The target is a T9SS type A sorting domain-containing protein from Bacteroidota.

Target sequence: MKRFLLIISFILLTALTSKGQSNREPSPDAVQRIMKFYPNPATTFIKAEFQKNFNAGYTLQIINFIGKQVYEAKNVNSSTTLDLSSYNRGVYIYQLKDPSGKVIESGKFQVSK

Starting nanobody, numbered sequentially along the chain: QVQLVESGGGSVQAGGSLRLSCAASGYTISKYFIAWFRQAPGKGDERVAVIRPGGDYTNYADSVKGRFTISQDNAKNTVYLQMNSLKPEDTALYYCASFHEDAGDDGEVNWGQGTQVTVSS

The two are predicted to dock like this:
Amino acid sequence: MKRFLLIISFILLTALTSKGQSNREPSPDAVQRIMKFYPNPATTFIKAEFQKNFNAGYTLQIINFIGKQVYEAKNVNSSTTLDLSSYNRGVYIYQLKDPSGKVIESGKFQVSK
Amino acid sequence: QVQLVESGGGSVQAGGSLRLSCAASGYTISKYFIAWFRQAPGKGDERVAVIRPGGDYTNYADSVKGRFTISQDNAKNTVYLQMNSLKPEDTALYYCASFHEDAGDDGEVNWGQGTQVTVSS
Repeated sequence: MKRFLLIISFILLTALTSKGQSNREPSPDAVQRIMKFYPNPATTFIKAEFQKNFNAGYTLQIINFIGKQVYEAKNVNSSTTLDLSSYNRGVYIYQLKDPSGKVIESGKFQVSK
Repeated sequence: QVQLVESGGGSVQAGGSLRLSCAASGYTISKYFIAWFRQAPGKGDERVAVIRPGGDYTNYADSVKGRFTISQDNAKNTVYLQMNSLKPEDTALYYCASFHEDAGDDGEVNWGQGTQVTVSS
């Protein structure tokens, strides 16, 4: 039990925590992601930035916690800053789609106000 | 203290079934959306399913529609994920999260620790 709890606490402490809350982080750095979203948690803006494999024709979609789409950029730029001032606090899921519509990467970010 | 604890993970052959449980303590789930997420190495996080308290709204990722069913038992303060017709690509750490839609508790997400599901071919 102690070692299990220490592992969980270590992971949670690296994810900019709120009091009494735990966060699940993505896989370790050995796994290369296509996009990085930062800051996370975000407040008024978030930057979505390709780390590799930028090509024309990719679509970035963002859905909210319950599954409704709140953002879409077809032919997304290599770097995009999203204004979050109209976003409710909560968890959002992004999906990067190739030109055929196949989801090639997904992840999450949190909006705190 | 609010907690979400997952259980029911394990190893199964492709085509098999598992039922995951997400048990809440320290609060009732009656005012919270509960969602299942999964994380596979190299694939990032995917929100698999979500249920509103009372069960009047559910939503599924396209990758699991028709195979997975989310449900709730308010008497046990627990949400379930029934996973049928499992495939190797379903192998992941499955974890649940709760979120109050109106953000009365500062809009914080409560995360579980996760339960591993491994599907062998």

Every structure and binding outcome here comes from prediction, and none has been measured.

## Step 1: Y57D and N110E

The binder's Y57, in CDR2, rests against the target's I66 and hydrogen-bonds to its backbone, while N110, in CDR3, has no lasting contact. Does making both acidic, with Y57D and N110E, weaken or strengthen the predicted association?

It weakens it, and the model cannot place the binder reliably. Aspartate probably lacks the reach and surface to cover I66, though the paired substitutions cannot be judged separately.

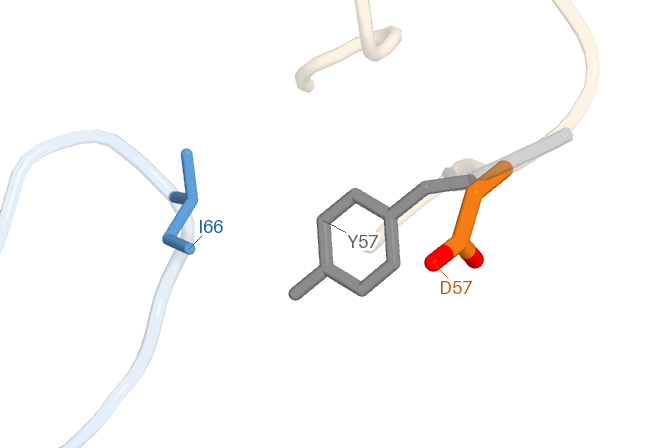
Y57D laid onto the earlier pose near target I66, with the old side chain gray, the new one orange and target residues blue. Each close-up shows one of several predicted models, with close polar atoms joined by dashes; the text goes by what most predictions agree on, which may be fewer bonds.

## Step 2: F33Q

In the starting design's CDR1, F33 lies against the target's F65 and I66. Is F33Q predicted to harm or help the complex?

It helps, and this variant becomes the current lead. The pose shifts, with Q33 touching F65 but leaving I66. The contacts alone do not explain the gain, though a flexible glutamine may let the binder settle more comfortably.

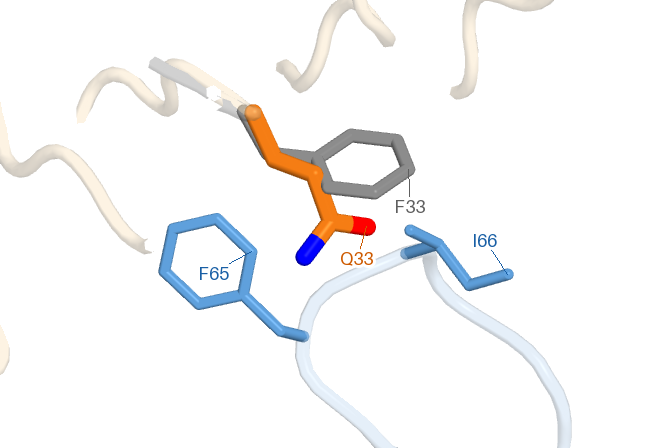
F33Q beside target F65 and I66.

## Step 3: Y57W

Y57W puts a larger aromatic group where tyrosine meets the side chain and backbone of target I66. What happens to predicted affinity?

It falls sharply, and no dependable pose emerges. Tryptophan has ample nonpolar surface, but its bulk and differently placed hydrogen-bond donor probably suit this spot poorly.

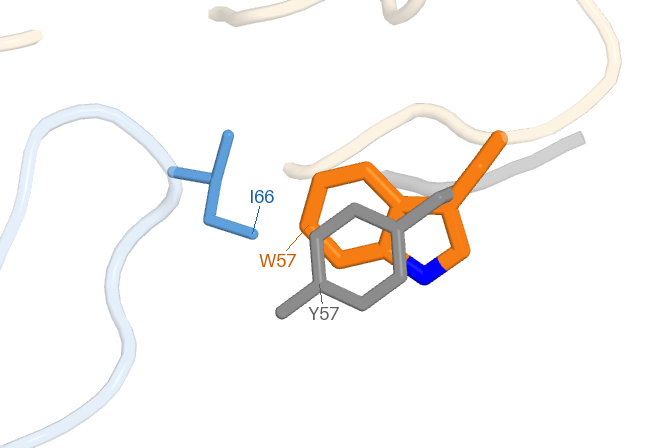
Y57W beside target I66.

## Step 4: G107L

The binder's G107, in CDR3, hydrogen-bonds through its backbone to the target's R89. Might G107L be expected to bind more poorly?

Yes, much poorer binding is expected, and the binder's placement becomes uncertain. Leucine may be hard to accommodate in this loop arrangement, but there are no reliable contacts to show why.

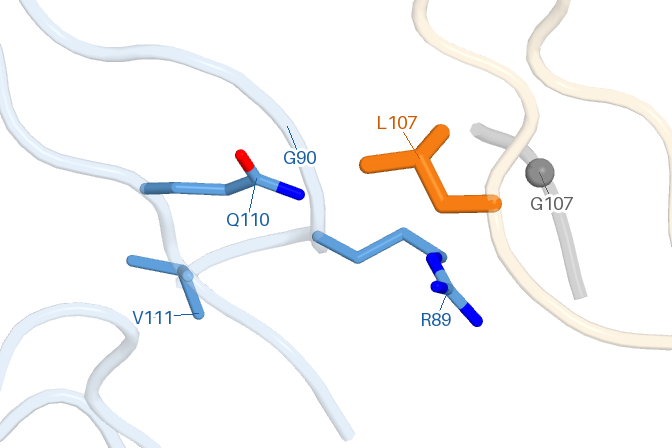
G107L laid onto the earlier pose near target R89, G90, Q110 and V111.

## Step 5: G107Y

G107Y places an aromatic ring on that same glycine, whose backbone bonds to target R89. True or false: this strengthens predicted binding?

False; it is essentially unchanged, and the current lead stays. The pose shifts and Y107 makes no persistent contact. So neither glycine nor its hydrogen bond seems indispensable, and size alone cannot explain the leucine result.

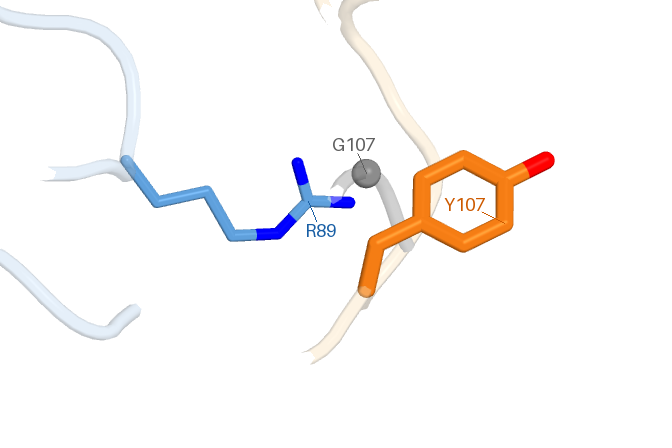
G107Y near target R89.

## Step 6: Y57N

Y57N offers a small, neutral amide in place of the ring that covers target I66 and bonds to its backbone. In which direction does it push predicted binding?

Steeply downward, with no trustworthy pose. Asparagine can form hydrogen bonds, but it is probably too short to make this one and has little surface to offer an isoleucine.

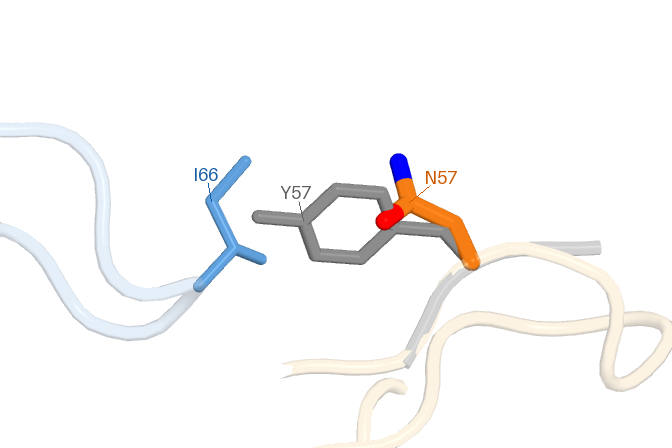
Y57N laid onto the earlier pose near target I66.

## Step 7: Y57H

Histidine is both aromatic and able to hydrogen-bond, the properties Y57 uses at target I66. Does Y57H weaken or strengthen the modelled association?

It weakens it greatly, and the model finds no convincing arrangement. The smaller ring likely cannot put a donor where tyrosine holds its hydroxyl, which suggests that geometry matters as much as chemical class.

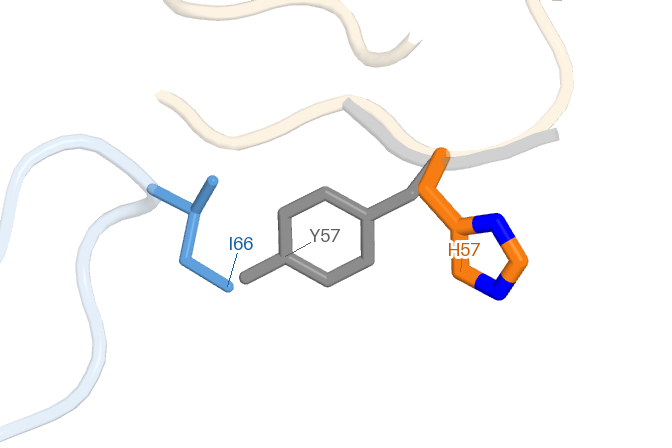
Y57H laid onto the earlier pose near target I66.

## Step 8: V50N

The binder's V50, in CDR2, nestles against target F65 and I66. Is V50N expected to be harmful or helpful?

Very harmful, and the pose is left in doubt. An amide pressed against these nonpolar side chains would probably give up its bonds to water without finding replacements.

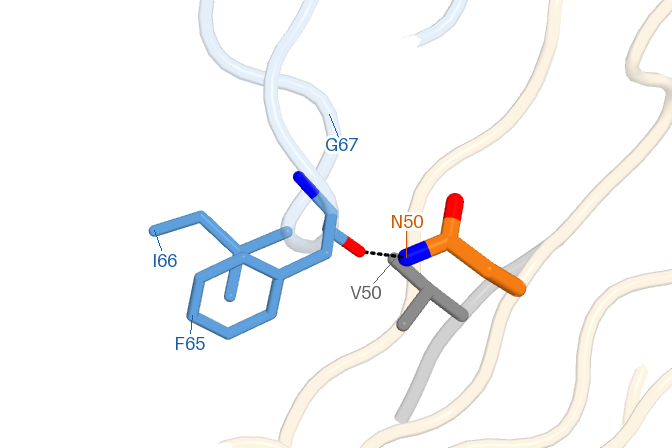
V50N beside target F65, I66 and G67.

## Step 9: I34F and A97S

I34, in CDR1, only grazes the target's F65, while A97, at the base of CDR3, sits against it. How does predicted affinity change with I34F and A97S together?

It drops a long way, and the binder has no well-defined placement. Phenylalanine could crowd the nanobody's core, or serine could bring unwanted polarity next to F65. Either or both may be responsible.

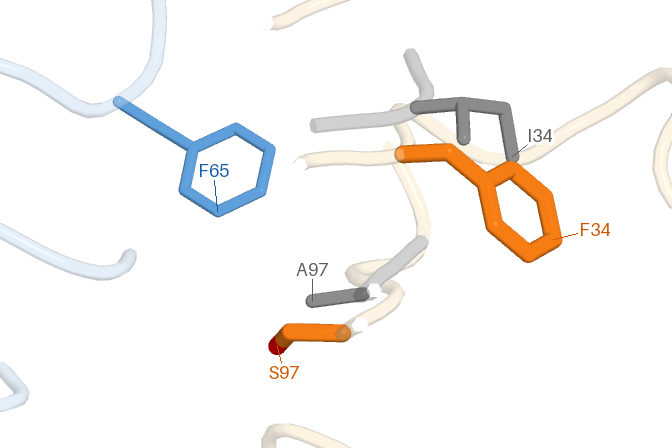
A97S and I34F near target F65.

## Step 10: Y57F and G107R

Y57F removes the hydroxyl from the residue that covers and bonds to target I66. G107R adds a long, positive side chain where the binder's backbone meets target R89. Might this pair be expected to bind more poorly?

Yes, far more poorly, with no credible pose. Losing the hydroxyl would fit the earlier results at 57, but repulsion between the arginines is also plausible, so the hydroxyl's role is not isolated.

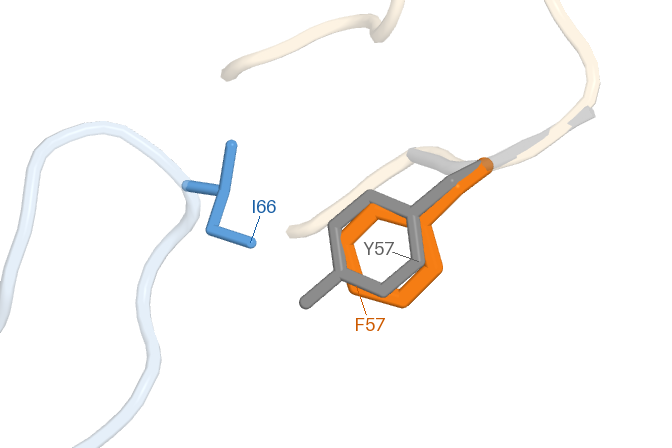
Y57F laid onto the earlier pose near target I66.

## Step 11: F99Y

In CDR3, F99 leans on the target's F65, R89 and G90. True or false: adding a hydroxyl with F99Y improves predicted binding?

False; it gets weaker. Y99 stays against F65 and G90 and hydrogen-bonds to the backbone of R89. The pose shifts, bringing binder Q33 onto target I66 but costing binder D45 its backbone-to-backbone bond with target S106. The new contacts apparently do not pay for the rearrangement.

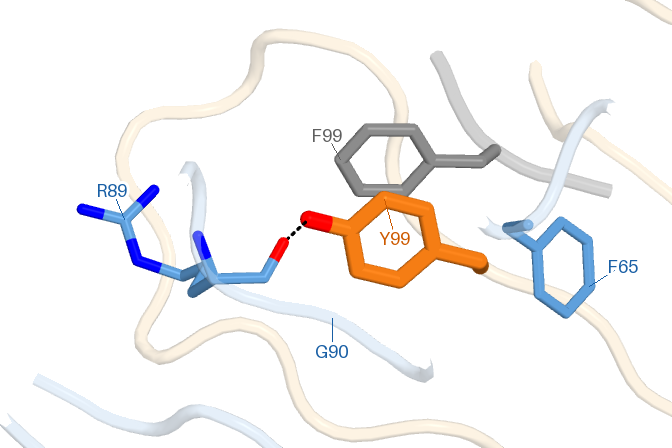
F99Y among target F65, R89 and G90.

## Step 12: F99Q

F99Q swaps that same ring, which touches target F65, R89 and G90, for a flexible amide. Which way does predicted binding move?

Upward, and this becomes the current lead. In a shifted pose, Q99 keeps contact with F65 and G90 and hydrogen-bonds to the backbone of target V91. Glutamine seems well matched to a spot where nonpolar surface adjoins an available strand backbone.

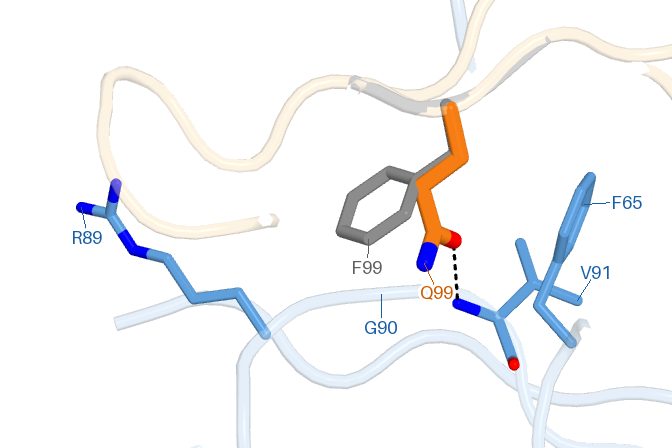
F99Q with target F65, R89, G90 and V91, the old binder laid onto the new pose.

## Step 13: E108L

The binder's E108, in CDR3, has no consistent partner on the target. Does E108L weaken or strengthen the predicted association?

It strengthens it, and the substitution joins the current lead. L108 just brushes target R89, and the binder's framework F37 gains contact with target I93. With so little direct contact, the benefit may come from removing a charge or from reseating the loop.

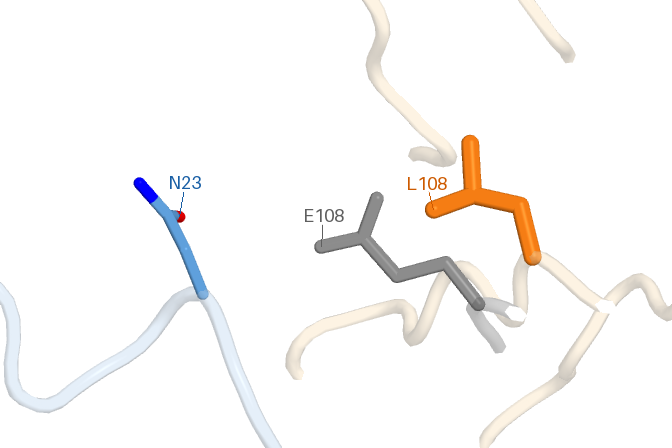
E108L with target N23.

## Step 14: Q99N

Q99 touches target F65 and G90 and bonds to the backbone of V91. Is Q99N, the same amide on an arm one carbon shorter, predicted to harm or help?

It does considerable harm. N99 retains only F65, and a new hydrogen bond from binder R47 to the backbone of target I66 does not compensate. Reach is the likely issue, since the longer residues tried here all extend to G90.

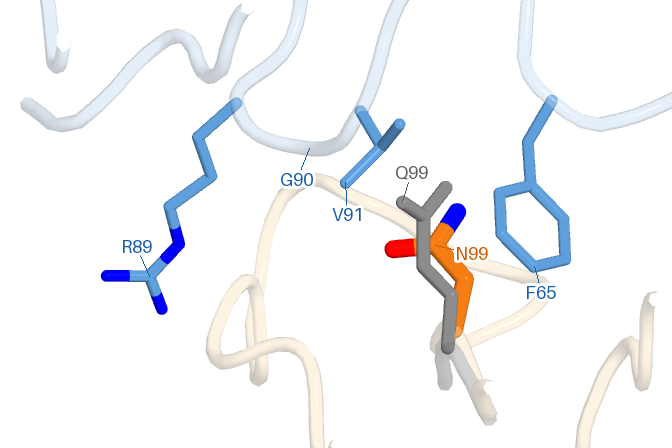
Q99N with target F65, R89, G90 and V91.

## Step 15: Y57V and N59V

Y57 covers and bonds to target I66, and nearby N59 lightly touches I66 and G67. What do Y57V and N59V together do to predicted affinity?

It falls heavily. V57 loses steady hold of the target, and V59 only skims I66. Binder R52 also leaves I66, and binder D45 no longer lies against target K108. The substitutions are not separable, but the result fits a need for tyrosine's reach at 57.

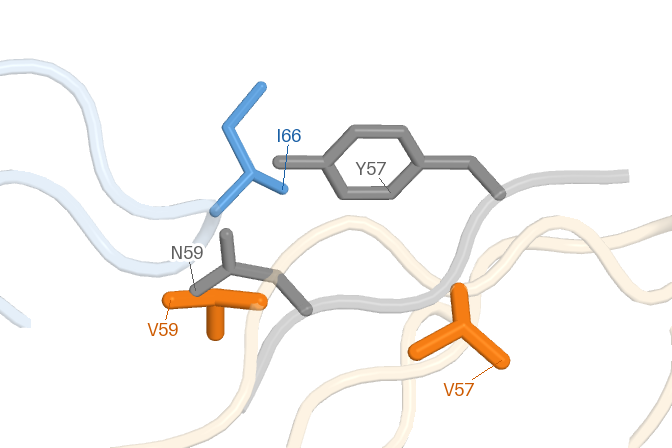
N59V and Y57V near target I66, the old binder laid onto the new pose.

## Step 16: I34L and D105Y

I34 makes glancing contact with target F65, as does CDR3's D105 with target R89. Might the variant with I34L and D105Y be expected to bind more poorly?

No; it should bind better, and both substitutions enter the current lead. L34 remains marginal to F65, while the backbone of Y105 hydrogen-bonds to R89. That bond does not use the ring, so a better loop conformation is plausible, though neither substitution can take sole credit.

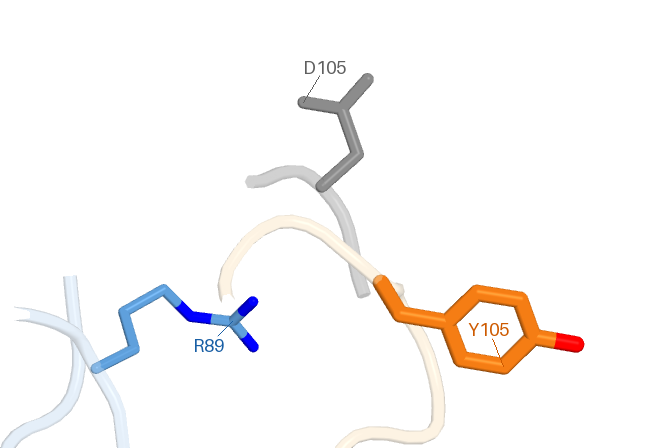
D105Y near target R89.

## Step 17: L108D

In the current lead, the binder's L108 now rests against target R89. True or false: L108D, offering that arginine an opposite charge, strengthens predicted binding?

False; it becomes much weaker. D108 finds no stable contact. Binder D106 forms a salt bridge with R89 instead, while binder A103 loses its backbone bond to it. As the earlier glutamate also suggested, this position seems to prefer nonpolar surface to an acid.

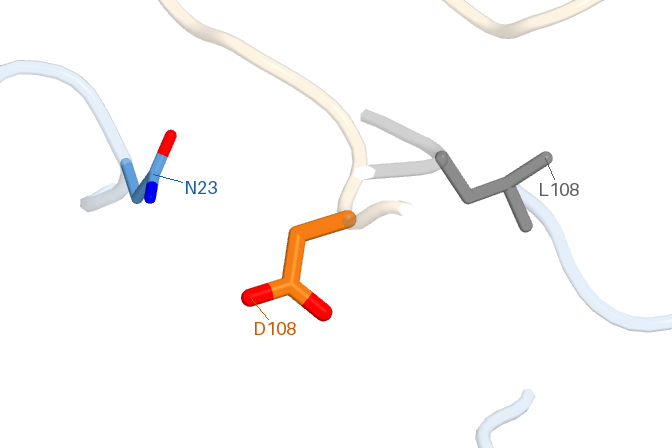
L108D with target N23, the old binder laid onto the new pose.

## Step 18: V50I

V50I adds one carbon to the valine tucked against target F65 and I66. In which direction does it push predicted binding?

Downward. I50 keeps both contacts, but the backbone of binder G42 loses its hydrogen bond to target D29. The extra bulk may nudge the binder enough to disturb a distant contact. Taken with the asparagine result, this suggests a snug, nonpolar site.

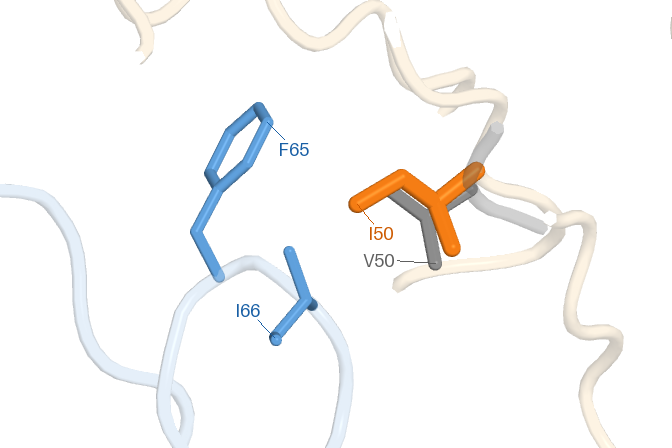
V50I beside target F65 and I66.

## What this target wants

The best design is the one from step 16, carrying F33Q, I34L, F99Q, D105Y and E108L. It is predicted to bind far better than the starting nanobody, with a confidently modelled interface.

Its sequence: QVQLVESGGGSVQAGGSLRLSCAASGYTISKYQLAWFRQAPGKGDERVAVIRPGGDYTNYADSVKGRFTISQDNAKNTVYLQMNSLKPEDTALYYCASQHEDAGYDGLVNWGQGTQVTVSS

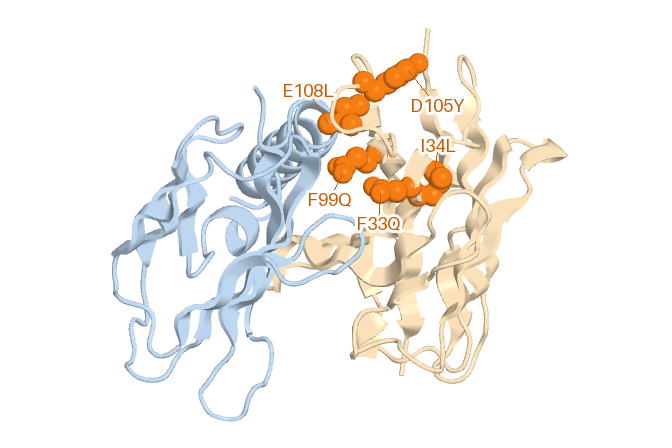
The whole final complex, with the target pale blue, the binder pale orange and side chains that differ from the start as orange spheres.

The predictions favor a close fit around the target's F65 and I66, supplied by binder Q33, A35, F37, R47, V50, R52, Y57 and A97. They prefer glutamine to phenylalanine at 33, small nonpolar valine at 50, and tyrosine at 57, where every variant carrying a replacement fares worse.

Along target N88 to V91, they favor a CDR3 with glutamine at 99, long enough to bond to the V91 backbone, and leucine at 108 against R89. The backbones of binder A103 and Y105 also hold R89, though Y105 is supported only in combination with L34.

The modelled framework contributes too, although these contacts are never varied directly. Binder D45 forms salt bridges with target R33 and K108 and backbone bonds with target S106 and G107, while the aromatic binder residues F37, Y95 and W111 gather around target K108.

The predictions argue against polarity or extra bulk at binder position 50, replacing the tyrosine at 57, asparagine or tyrosine at 99, leucine at 107, and an acid at 108, even with the target's arginine close by.